# Minibinder replacements against a Haloarchaeobius universal stress protein

The target was a universal stress protein from Haloarchaeobius, possibly a single domain of it.

Target sequence: MYDDILIPTDGKDGSTVAIEHGVDLAARHDARVHGLYVVDEDVFEHYAAMDAIENAEAALADLGEDALYQLAAAADRENLDVETVEVRGKPHEAILDYATDHDIDCIVMGEGQHTEEYRRLLGSCTERVVRLSDVPVLVVKA

Starting binder: SEEEEQKEKNYLMFVILMELNDEILEKRMKKVFRELEETGDEEKAKEKLAEIAIQYEKEKQKIIEAYKAMQ

In silico complex, binder last:
Amino acid sequence: MYDDILIPTDGKDGSTVAIEHGVDLAARHDARVHGLYVVDEDVFEHYAAMDAIENAEAALADLGEDALYQLAAAADRENLDVETVEVRGKPHEAILDYATDHDIDCIVMGEGQHTEEYRRLLGSCTERVVRLSDVPVLVVKA
Amino acid sequence: SEEEEQKEKNYLMFVILMELNDEILEKRMKKVFRELEETGDEEKAKEKLAEIAIQYEKEKQKIIEAYKAMQ
């Protein structure tokens, strides 16, 4: 049923539970795991404008490194093929574009990966993905 | 009003950036502790943590100053 499973992550606690469920699902289907960390372009631009931050891209990459490492390690423990990638853009668009470009069969996402302030200003990524996705979306509650 | 709406947007972004700065600190410290576990080099770890703390405070103040400038 599933050959390719996408697990988008923002590196927070909710993402950990989604990684666990997504990798378990992948193991049951011997699926390839895709880890995606999206650097929100609006947040990046504001953060990069800070004069004290010499390399905003490298600083934000540190956020994604840990989450993608944990996902890759979990997939490796199950002997699954894994691909991890970091992109910059609008999170819901980047997730949906990746799913189309890589023929993703299922998206596994955490609920509440972003704070209330983020959701009020930039919207809910999970809600938009669920609404717009052409493939099944599994939303994991922490 | 449009001015009140923009002030709210500025505040929300300020909160987001402050939280982001905290998260970056956490991840940088986590990386240092992983390196300490691998190498056992306590003096290097102490040095890196001190640098991270100084950088965190600089970045925090810049976010605060940027927000004040938007008011």
């Amino acid at each position: 049923m599933y050959d390719d499973i996408l697990i988008p992550t923002d590196g927070k606690d909710g993402s950990t539970v989604a990684i666990e469920h997504g990798v378990d699902l992948a193991a049951r289907h011997d699926a390839r795991v895709h880890g995606l960390y999206v650097v929100d372009e609006d947040v990046f631009e504001h953060y990069a404008a800070m004069d004290a931050i010499e390399n905003a891209e490298a600083a934000l990459a540190d956020l994604g490194e840990d989450a993608l490492y944990q996902l890759a390690a979990a997939a490796d423990r199950e002997n699954l093929d894994v691909e991890t990638v970091e992109v910059r853009g609008k999170p819901h668009e980047a997730i949906l574009d990746y799913a189309t470009d890589h023929d993703i069969d299922c998206i596994v996402m955490g609920e509440g990966q972003h704070t209330e302030e983020y959701r009020r200003l930039l919207g809910s990524c999970t809600e938009r993905v669920v609404r717009l996705s052409d493939v099944p979306v599994l939303v994991v509650k922490a | 009003s449009e001015e009140e709406e923009q002030k709210e947007k500025n505040y929300l972004m300020f909160v987001i950036l402050m939280e982001l700065n905290d998260e970056i600190l956490e991840k940088r410290m986590k990386k240092v502790f992983r390196e300490l576990e691998e190498t056992g080099d306590e003096e290097k770890a102490k040095e890196k943590l001190a640098e991270i703390a100084i950088q965190y405070e600089k970045e925090k103040q810049k976010i605060i100053e940027a927000y004040k400038a938007m008011q």

All structures and outcomes here came from computational prediction, and none was measured in an experiment.

## The middle of the binder's first helix

Step 1 was p.Leu17Phe, at a binder leucine that rested against the target's His46 and Tyr47. In a word, the predicted effect was worse. No reliable bound arrangement emerged, so the new contacts could not be read. A rigid ring may have been too bulky beside those aromatic side chains. Leu17 stayed.

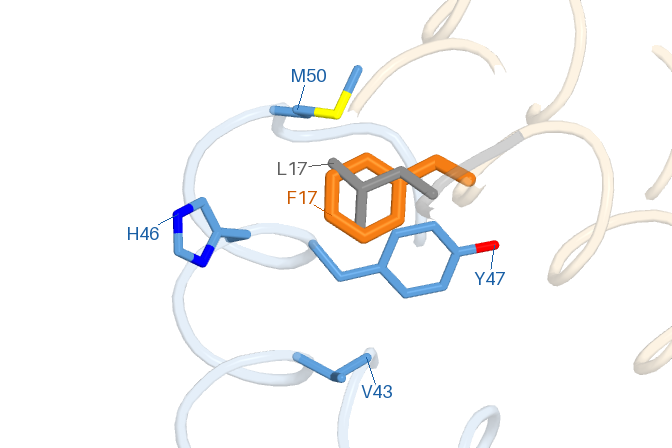
The p.Leu17Phe site with target Val43, His46, Tyr47 and Met50, showing the old side chain in gray, the new one in orange and the target's residues in blue. Each close-up shows one of several predicted models, with close polar atoms joined by dashes; the description keeps to bonds found in a majority of the models.

Step 2 was p.Lys27Val. The lysine lay against target Leu63 and Asp66, forming a salt bridge with the latter. The predicted consequence for complex formation was a gain, and Val27 was carried forward. Valine gave up the bridge but touched Asp62 as well as Leu63 and Asp66. A compact nonpolar group beside Leu63 was probably worth more than an exposed charge pair.

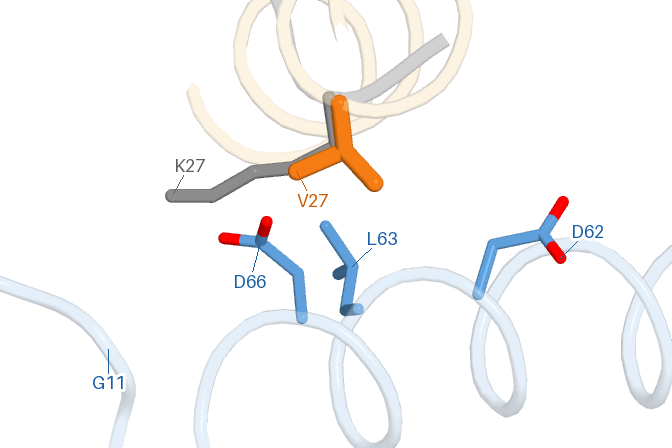
The p.Lys27Val site with target Gly11, Asp62, Leu63 and Asp66.

Step 3 combined p.Lys30Arg and p.Leu49Met. Lys30 paired with target Asp66, while Leu49, on the binder's second helix, had no lasting target contact. In modelled binding, this variant was improved, and both replacements were kept. Arg30 retained the salt bridge, Met49 remained out of contact, and binder Glu23 now touched target Leu63. These contacts did not reveal which replacement helped.

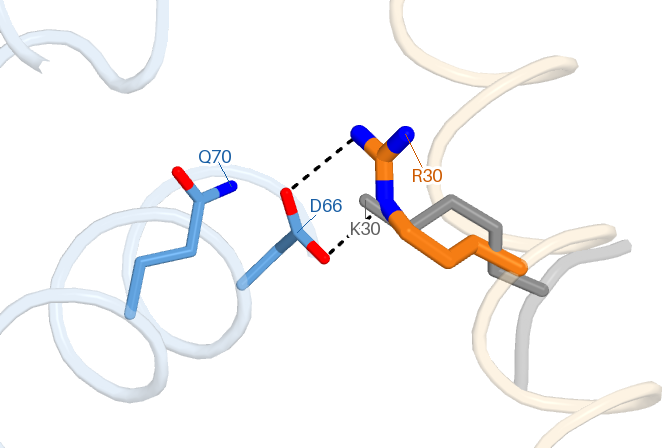
The p.Lys30Arg site with target Asp66 and Gln70.

Step 4, p.Ile16Trp, altered a residue seated among target Val43, Tyr118 and Leu121. I read the prediction as a large loss for binding. Tryptophan kept those neighbors and reached Leu122, but binder Lys9 and Leu12 lost target Leu121, and binder Leu20 lost target Leu63. The large ring probably propped the helix away from the surface. Ile16 was retained.

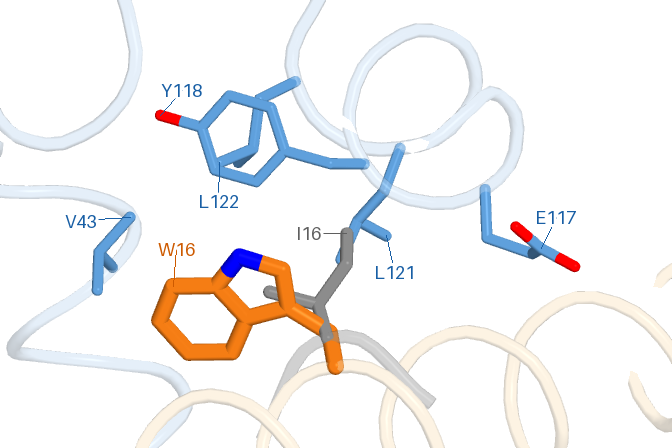
The p.Ile16Trp site with target Val43, Glu117, Tyr118, Leu121 and Leu122.

## Around target Met50, Asp51 and Asp62

Step 5 joined p.Arg28His and p.Lys62Met. Arg28 touched target Ala59 and formed a salt bridge with Asp62; Lys62 touched target Met50 and bridged to Asp51. Summed up in a word, the prediction was worse, and neither was kept. His28 hydrogen-bonded to Asp62, and Met62 merely lay against Asp51. Binder Lys31 picked up a bridge to Asp62, while Glu23 lost target Leu63. Removing positive charge opposite acidic residues plausibly hurt, though the cost could not be divided between the replacements.

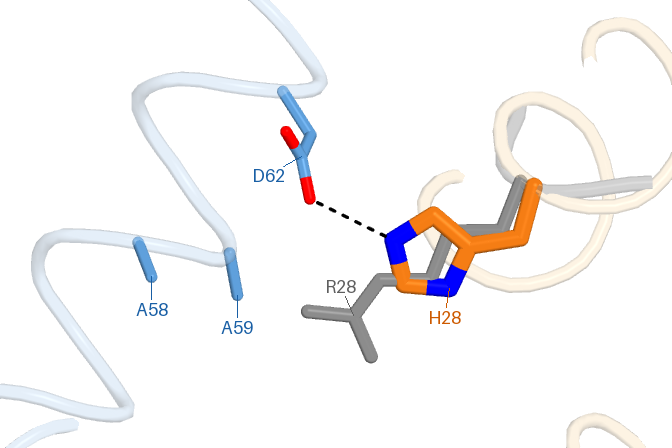
The p.Arg28His site with target Ala58, Ala59 and Asp62.

Step 6 made p.Glu59Met and p.Ala66His. Glu59 sat against target Asp51, negative beside negative, and Ala66 touched target Met50. For complex formation, the computed result was a gain, and both joined the best design so far. Met59 lay along Tyr47, Met50 and Asp51, His66 stayed on Met50, and binder Lys62 gained a hydrogen bond to the Met50 backbone. Trading repulsion for nonpolar contact was a likely explanation, although neither replacement was tested alone.

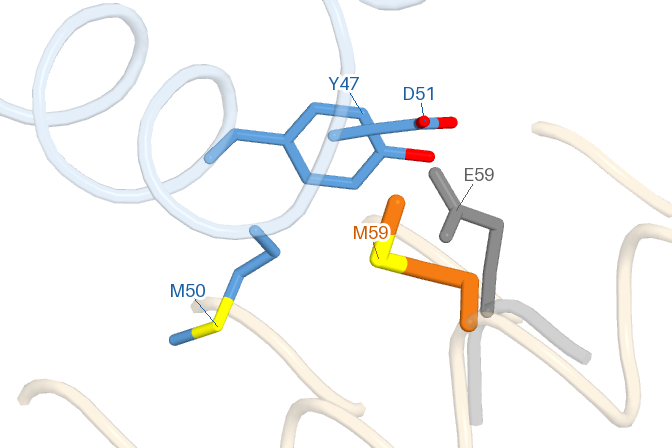
The p.Glu59Met site with target Tyr47, Met50 and Asp51.

## The patch around target Tyr47 and Leu63

Step 7 paired p.Ile24Trp with p.Val27Asp. Ile24 contacted target Tyr47, Ala59 and Leu63, and Val27 contacted Asp62, Leu63 and Asp66. Predicted binding was severely impaired, so the pair was dropped. Trp24 only grazed Ala59 and Leu63, while Asp27 kept Leu63 but brought its negative charge near Asp66. Binder Arg28 lost target Ala59, and Met59 and Lys62 lost their links to target Asp51. Poor fit and repulsion could both have contributed.

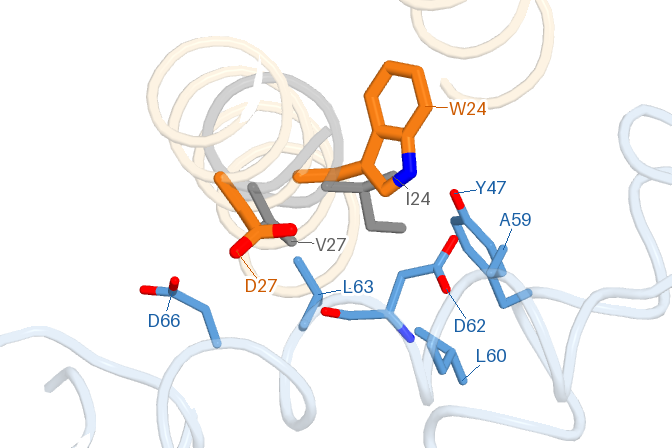
The p.Val27Asp and p.Ile24Trp sites with target Tyr47, Ala59, Leu60, Asp62, Leu63 and Asp66.

Step 8 tried p.Ile24Val alone, shortening the side chain that met target Tyr47, Ala59 and Leu63. As I saw it, this made no real difference to predicted binding, and Ile24 stayed. Valine held Ala59 and Leu63 but fell short of Tyr47, which instead hydrogen-bonded to binder Asn21. A smaller branched residue apparently sufficed.

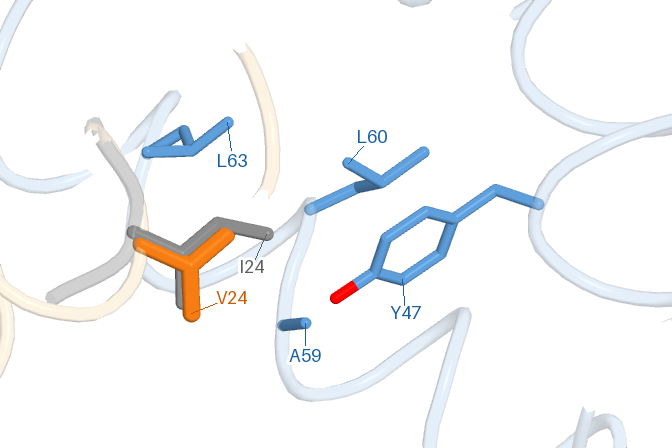
The p.Ile24Val site with target Tyr47, Ala59, Leu60 and Leu63.

Step 9 put p.Ile24Met at the same position, between target Tyr47, Ala59 and Leu63. My one-word summary of the prediction was worse, and methionine was not adopted. It touched Ala59, Leu60 and Leu63 but not Tyr47, and binder Arg28 lost target Ala59. Since valine had also lost Tyr47 without penalty, the trouble more likely lay in methionine's longer, flexible shape.

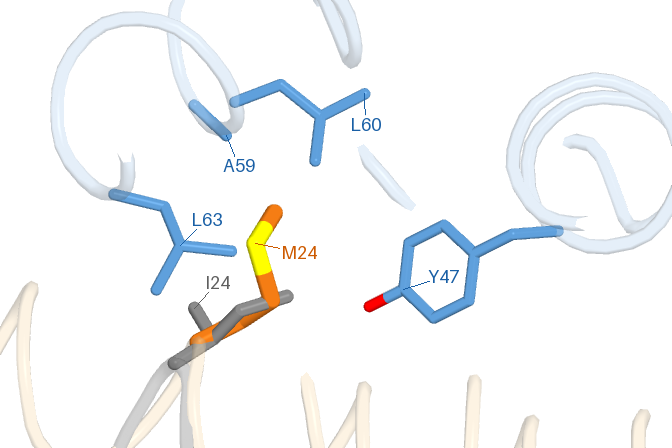
The p.Ile24Met site with target Tyr47, Ala59, Leu60 and Leu63.

Step 10 combined p.Leu20Val and p.Gln55Ala. Leu20 spanned target Tyr47, Leu60 and Leu63, whereas Gln55 had no persistent partner on the target. The modelled consequence for the complex was negligible, and neither was retained. Val20 reached only Tyr47, Ala55 stayed out of contact, and binder Ile16 lost target Val43. New contacts from binder Glu19 to target Thr115 and from Asn21 to Tyr47 may have compensated.

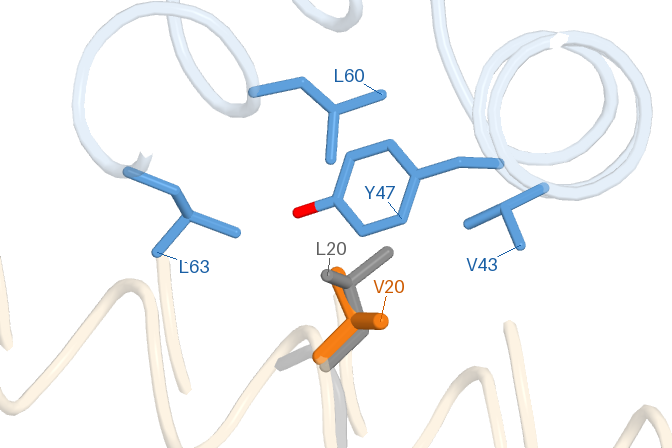
The p.Leu20Val site with target Val43, Tyr47, Leu60 and Leu63.

Step 11 brought p.Ile24Val together with p.Arg30Lys. Ile24 touched target Tyr47, Ala59 and Leu63, and Arg30 bridged to Asp66. Computed binding was essentially unchanged, as was the best design so far. Val24 behaved as in step 8, with binder Asn21 again bonding to Tyr47, and Lys30 kept the bridge. Because valine alone had been neutral, either positive residue seemed adequate at position 30.

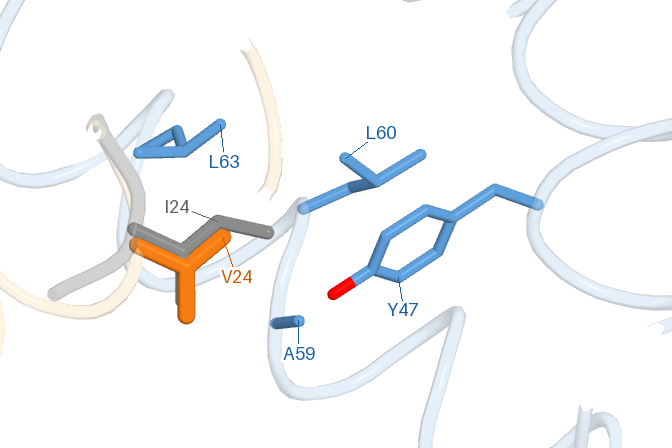
The p.Ile24Val site with target Tyr47, Ala59, Leu60 and Leu63.

Step 12 coupled p.Leu20Val with p.Arg30Lys, altering the contacts with target Tyr47, Leu60 and Leu63 and the bridge to Asp66. I took the prediction as a non-event for binding, and the pair was set aside. Val20 again touched only Tyr47, and Lys30 paired with Asp66. Binder Asn21 bonded to Tyr47, while Met59 lost target Asp51. Position 20 appeared to tolerate a shorter nonpolar side chain.

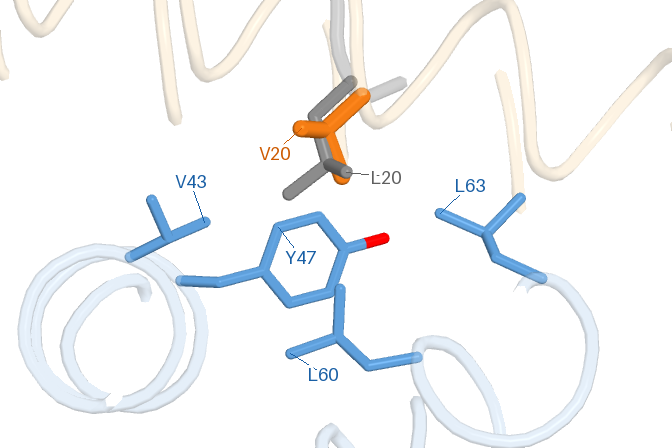
The p.Leu20Val site with target Val43, Tyr47, Leu60 and Leu63.

## Across both binder helices

Step 13 restored starting residues through p.Val27Lys and p.Met59Glu. Val27 had rested on target Asp62, Leu63 and Asp66, and Met59 on Tyr47, Met50 and Asp51. Put briefly, the prediction was far worse, so Val27 and Met59 stayed. Lys27 still touched Leu63 and Asp66 but bridged to target Asp13, and Glu59 touched Tyr47 while again crowding Asp51 with negative charge. Binder Ile16, Leu17 and Leu20 lost target Val43, His46 and Leu63, respectively. The charges may have shifted the helix off its nonpolar seat, consistent with steps 2 and 6.

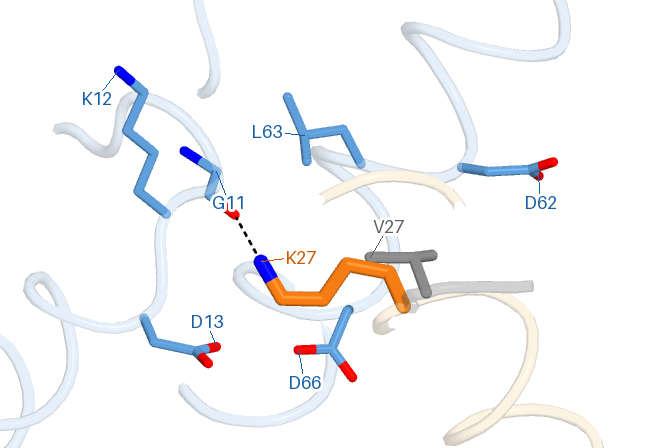
The p.Val27Lys site with target Gly11, Lys12, Asp13, Asp62, Leu63 and Asp66.

Step 14 made p.Ile52Val and p.His66Asn. Ile52 had no regular target contact, and His66 leaned on target Met50. The predicted effect on complex formation was about nil, and neither was carried forward. Val52 stayed out of contact and Asn66 still met Met50. Elsewhere, binder Lys62 lost its bond to the Met50 backbone and Asn21 gained one to Tyr47, among other exchanges. Histidine did not seem essential at position 66.

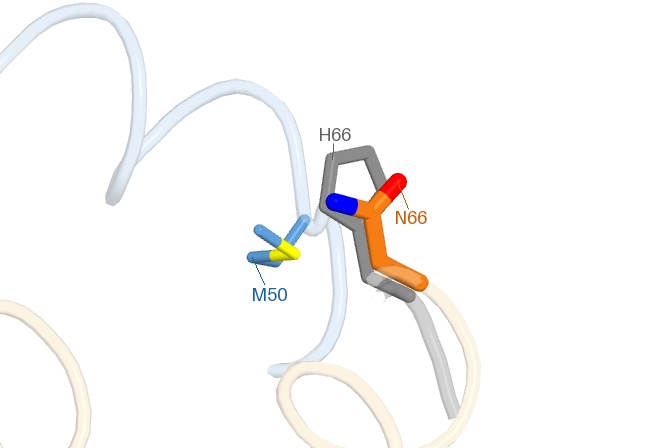
The p.His66Asn site with target Met50.

Step 15 combined p.Ile24Lys and p.Lys62Ser. Ile24 sat against target Tyr47, Ala59 and Leu63; Lys62 touched Met50, hydrogen-bonded to its backbone and bridged to Asp51. Modelled binding was greatly impaired, and both were discarded. Lys24 kept Ala59, hydrogen-bonded to Tyr47 and bridged to target Glu54, but left Leu63. Ser62 scarcely reached Met50 or Asp51. The new polar links apparently could not make up for the lost contacts, though either replacement might have dominated.

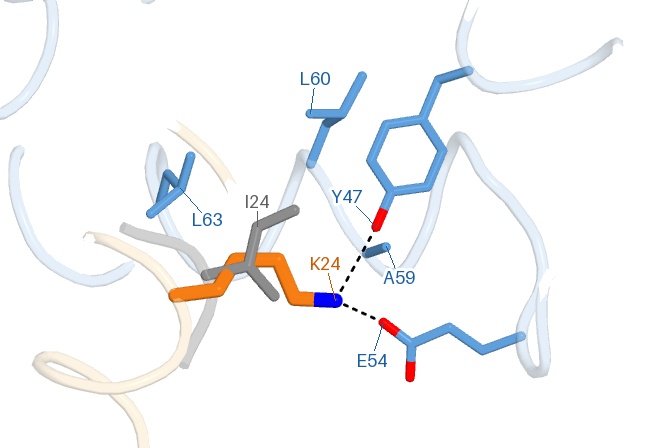
The p.Ile24Lys site with target Tyr47, Glu54, Ala59, Leu60 and Leu63.

## The charged rim

Step 16 paired p.Glu19Val with p.Arg34Gln. Glu19 lay near the similarly charged target Glu117, while Arg34 bridged to target Asp66 and touched Tyr69. To my eye, the prediction showed neither gain nor loss for binding, and the pair was not kept. Val19 only brushed target Thr115, and Gln34 made no lasting contact. Relieved repulsion may have offset the lost bridge, or both positions may have mattered little.

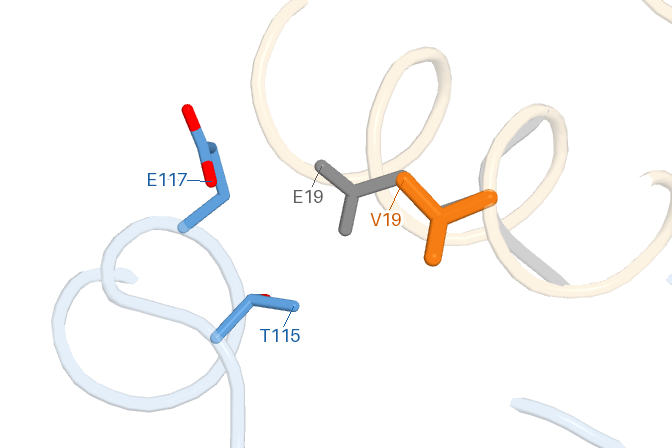
The p.Glu19Val site with target Thr115 and Glu117.

Step 17 made p.Glu8Lys and p.Asn21Gly. Glu8 formed a salt bridge with target Arg120, and Asn21 lightly touched target Tyr47. In short, the prediction was far worse, and neither was adopted. Lys8 found no stable partner, and Tyr47 now hydrogen-bonded to the binder backbone at Gly21 and Leu17. Binder Ile16 lost target Val43, and Met59 slid from Met50 and Asp51 to Ala52 and Ile53. Charge reversal near Arg120 and glycine's tendency to loosen helices were both plausible causes.

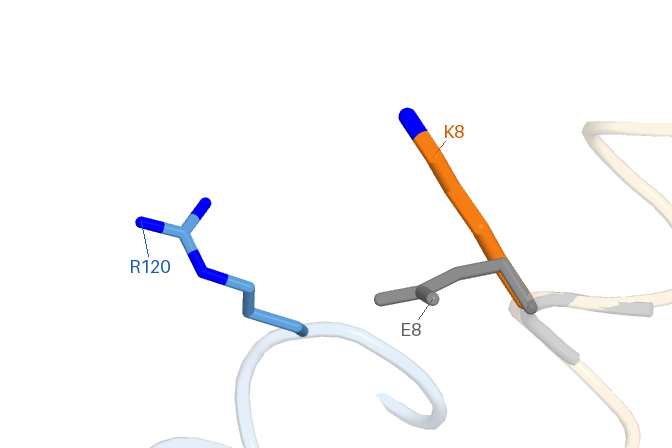
The p.Glu8Lys site with target Arg120.

## What the predictions favored

The best design overall came from step 6 and carried p.Lys27Val, p.Lys30Arg, p.Leu49Met, p.Glu59Met and p.Ala66His. Its predicted binding was far better than that of the start, and its interface was modelled with confidence.

Final binder: SEEEEQKEKNYLMFVILMELNDEILEVRMRKVFRELEETGDEEKAKEKMAEIAIQYEKMKQKIIEHYKAMQ

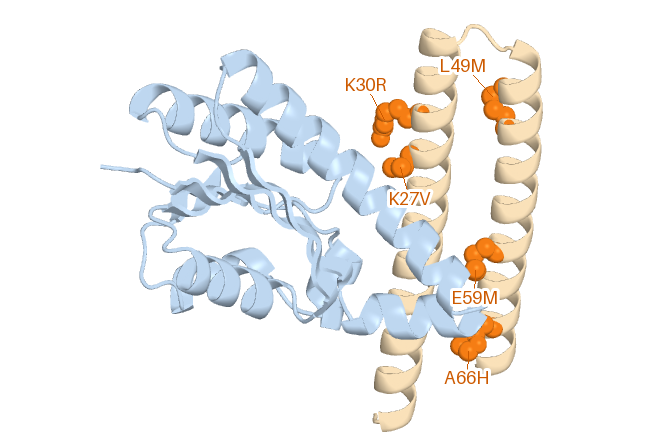
The whole final complex, with the target in pale blue, the binder in pale orange and side chains that differ from the start as orange spheres.

The predictions favored a stripe of modestly sized nonpolar residues along the binder's first helix. Leu12, Met13, Ile16 and Leu17 covered the target surface around Val43, His46, Tyr47, Tyr118 and Leu121, while Leu20, Ile24 and Val27 continued it toward Ala59, Leu60 and Leu63. Valine was tolerated at binder position 20 or 24, and it beat lysine at 27. On the second helix, the favored designs placed methionine at 59, against target Tyr47, Met50 and Asp51, while position 66 accepted histidine or asparagine.

Around that stripe, the predictions favored complementary charges: binder Glu8 opposite target Arg120, Arg28 opposite Asp62, arginine or lysine at 30 opposite Asp66, and Lys62 opposite Asp51. Evidence for these came only from paired replacements. The choices to avoid were large aromatic rings at binder positions 16 and 17 and methionine at 24. Less certainly, because each came with another change, the predictions also disfavored tryptophan or lysine at 24, glycine at 21, and acidic residues at 27 or 59, facing the target's aspartates.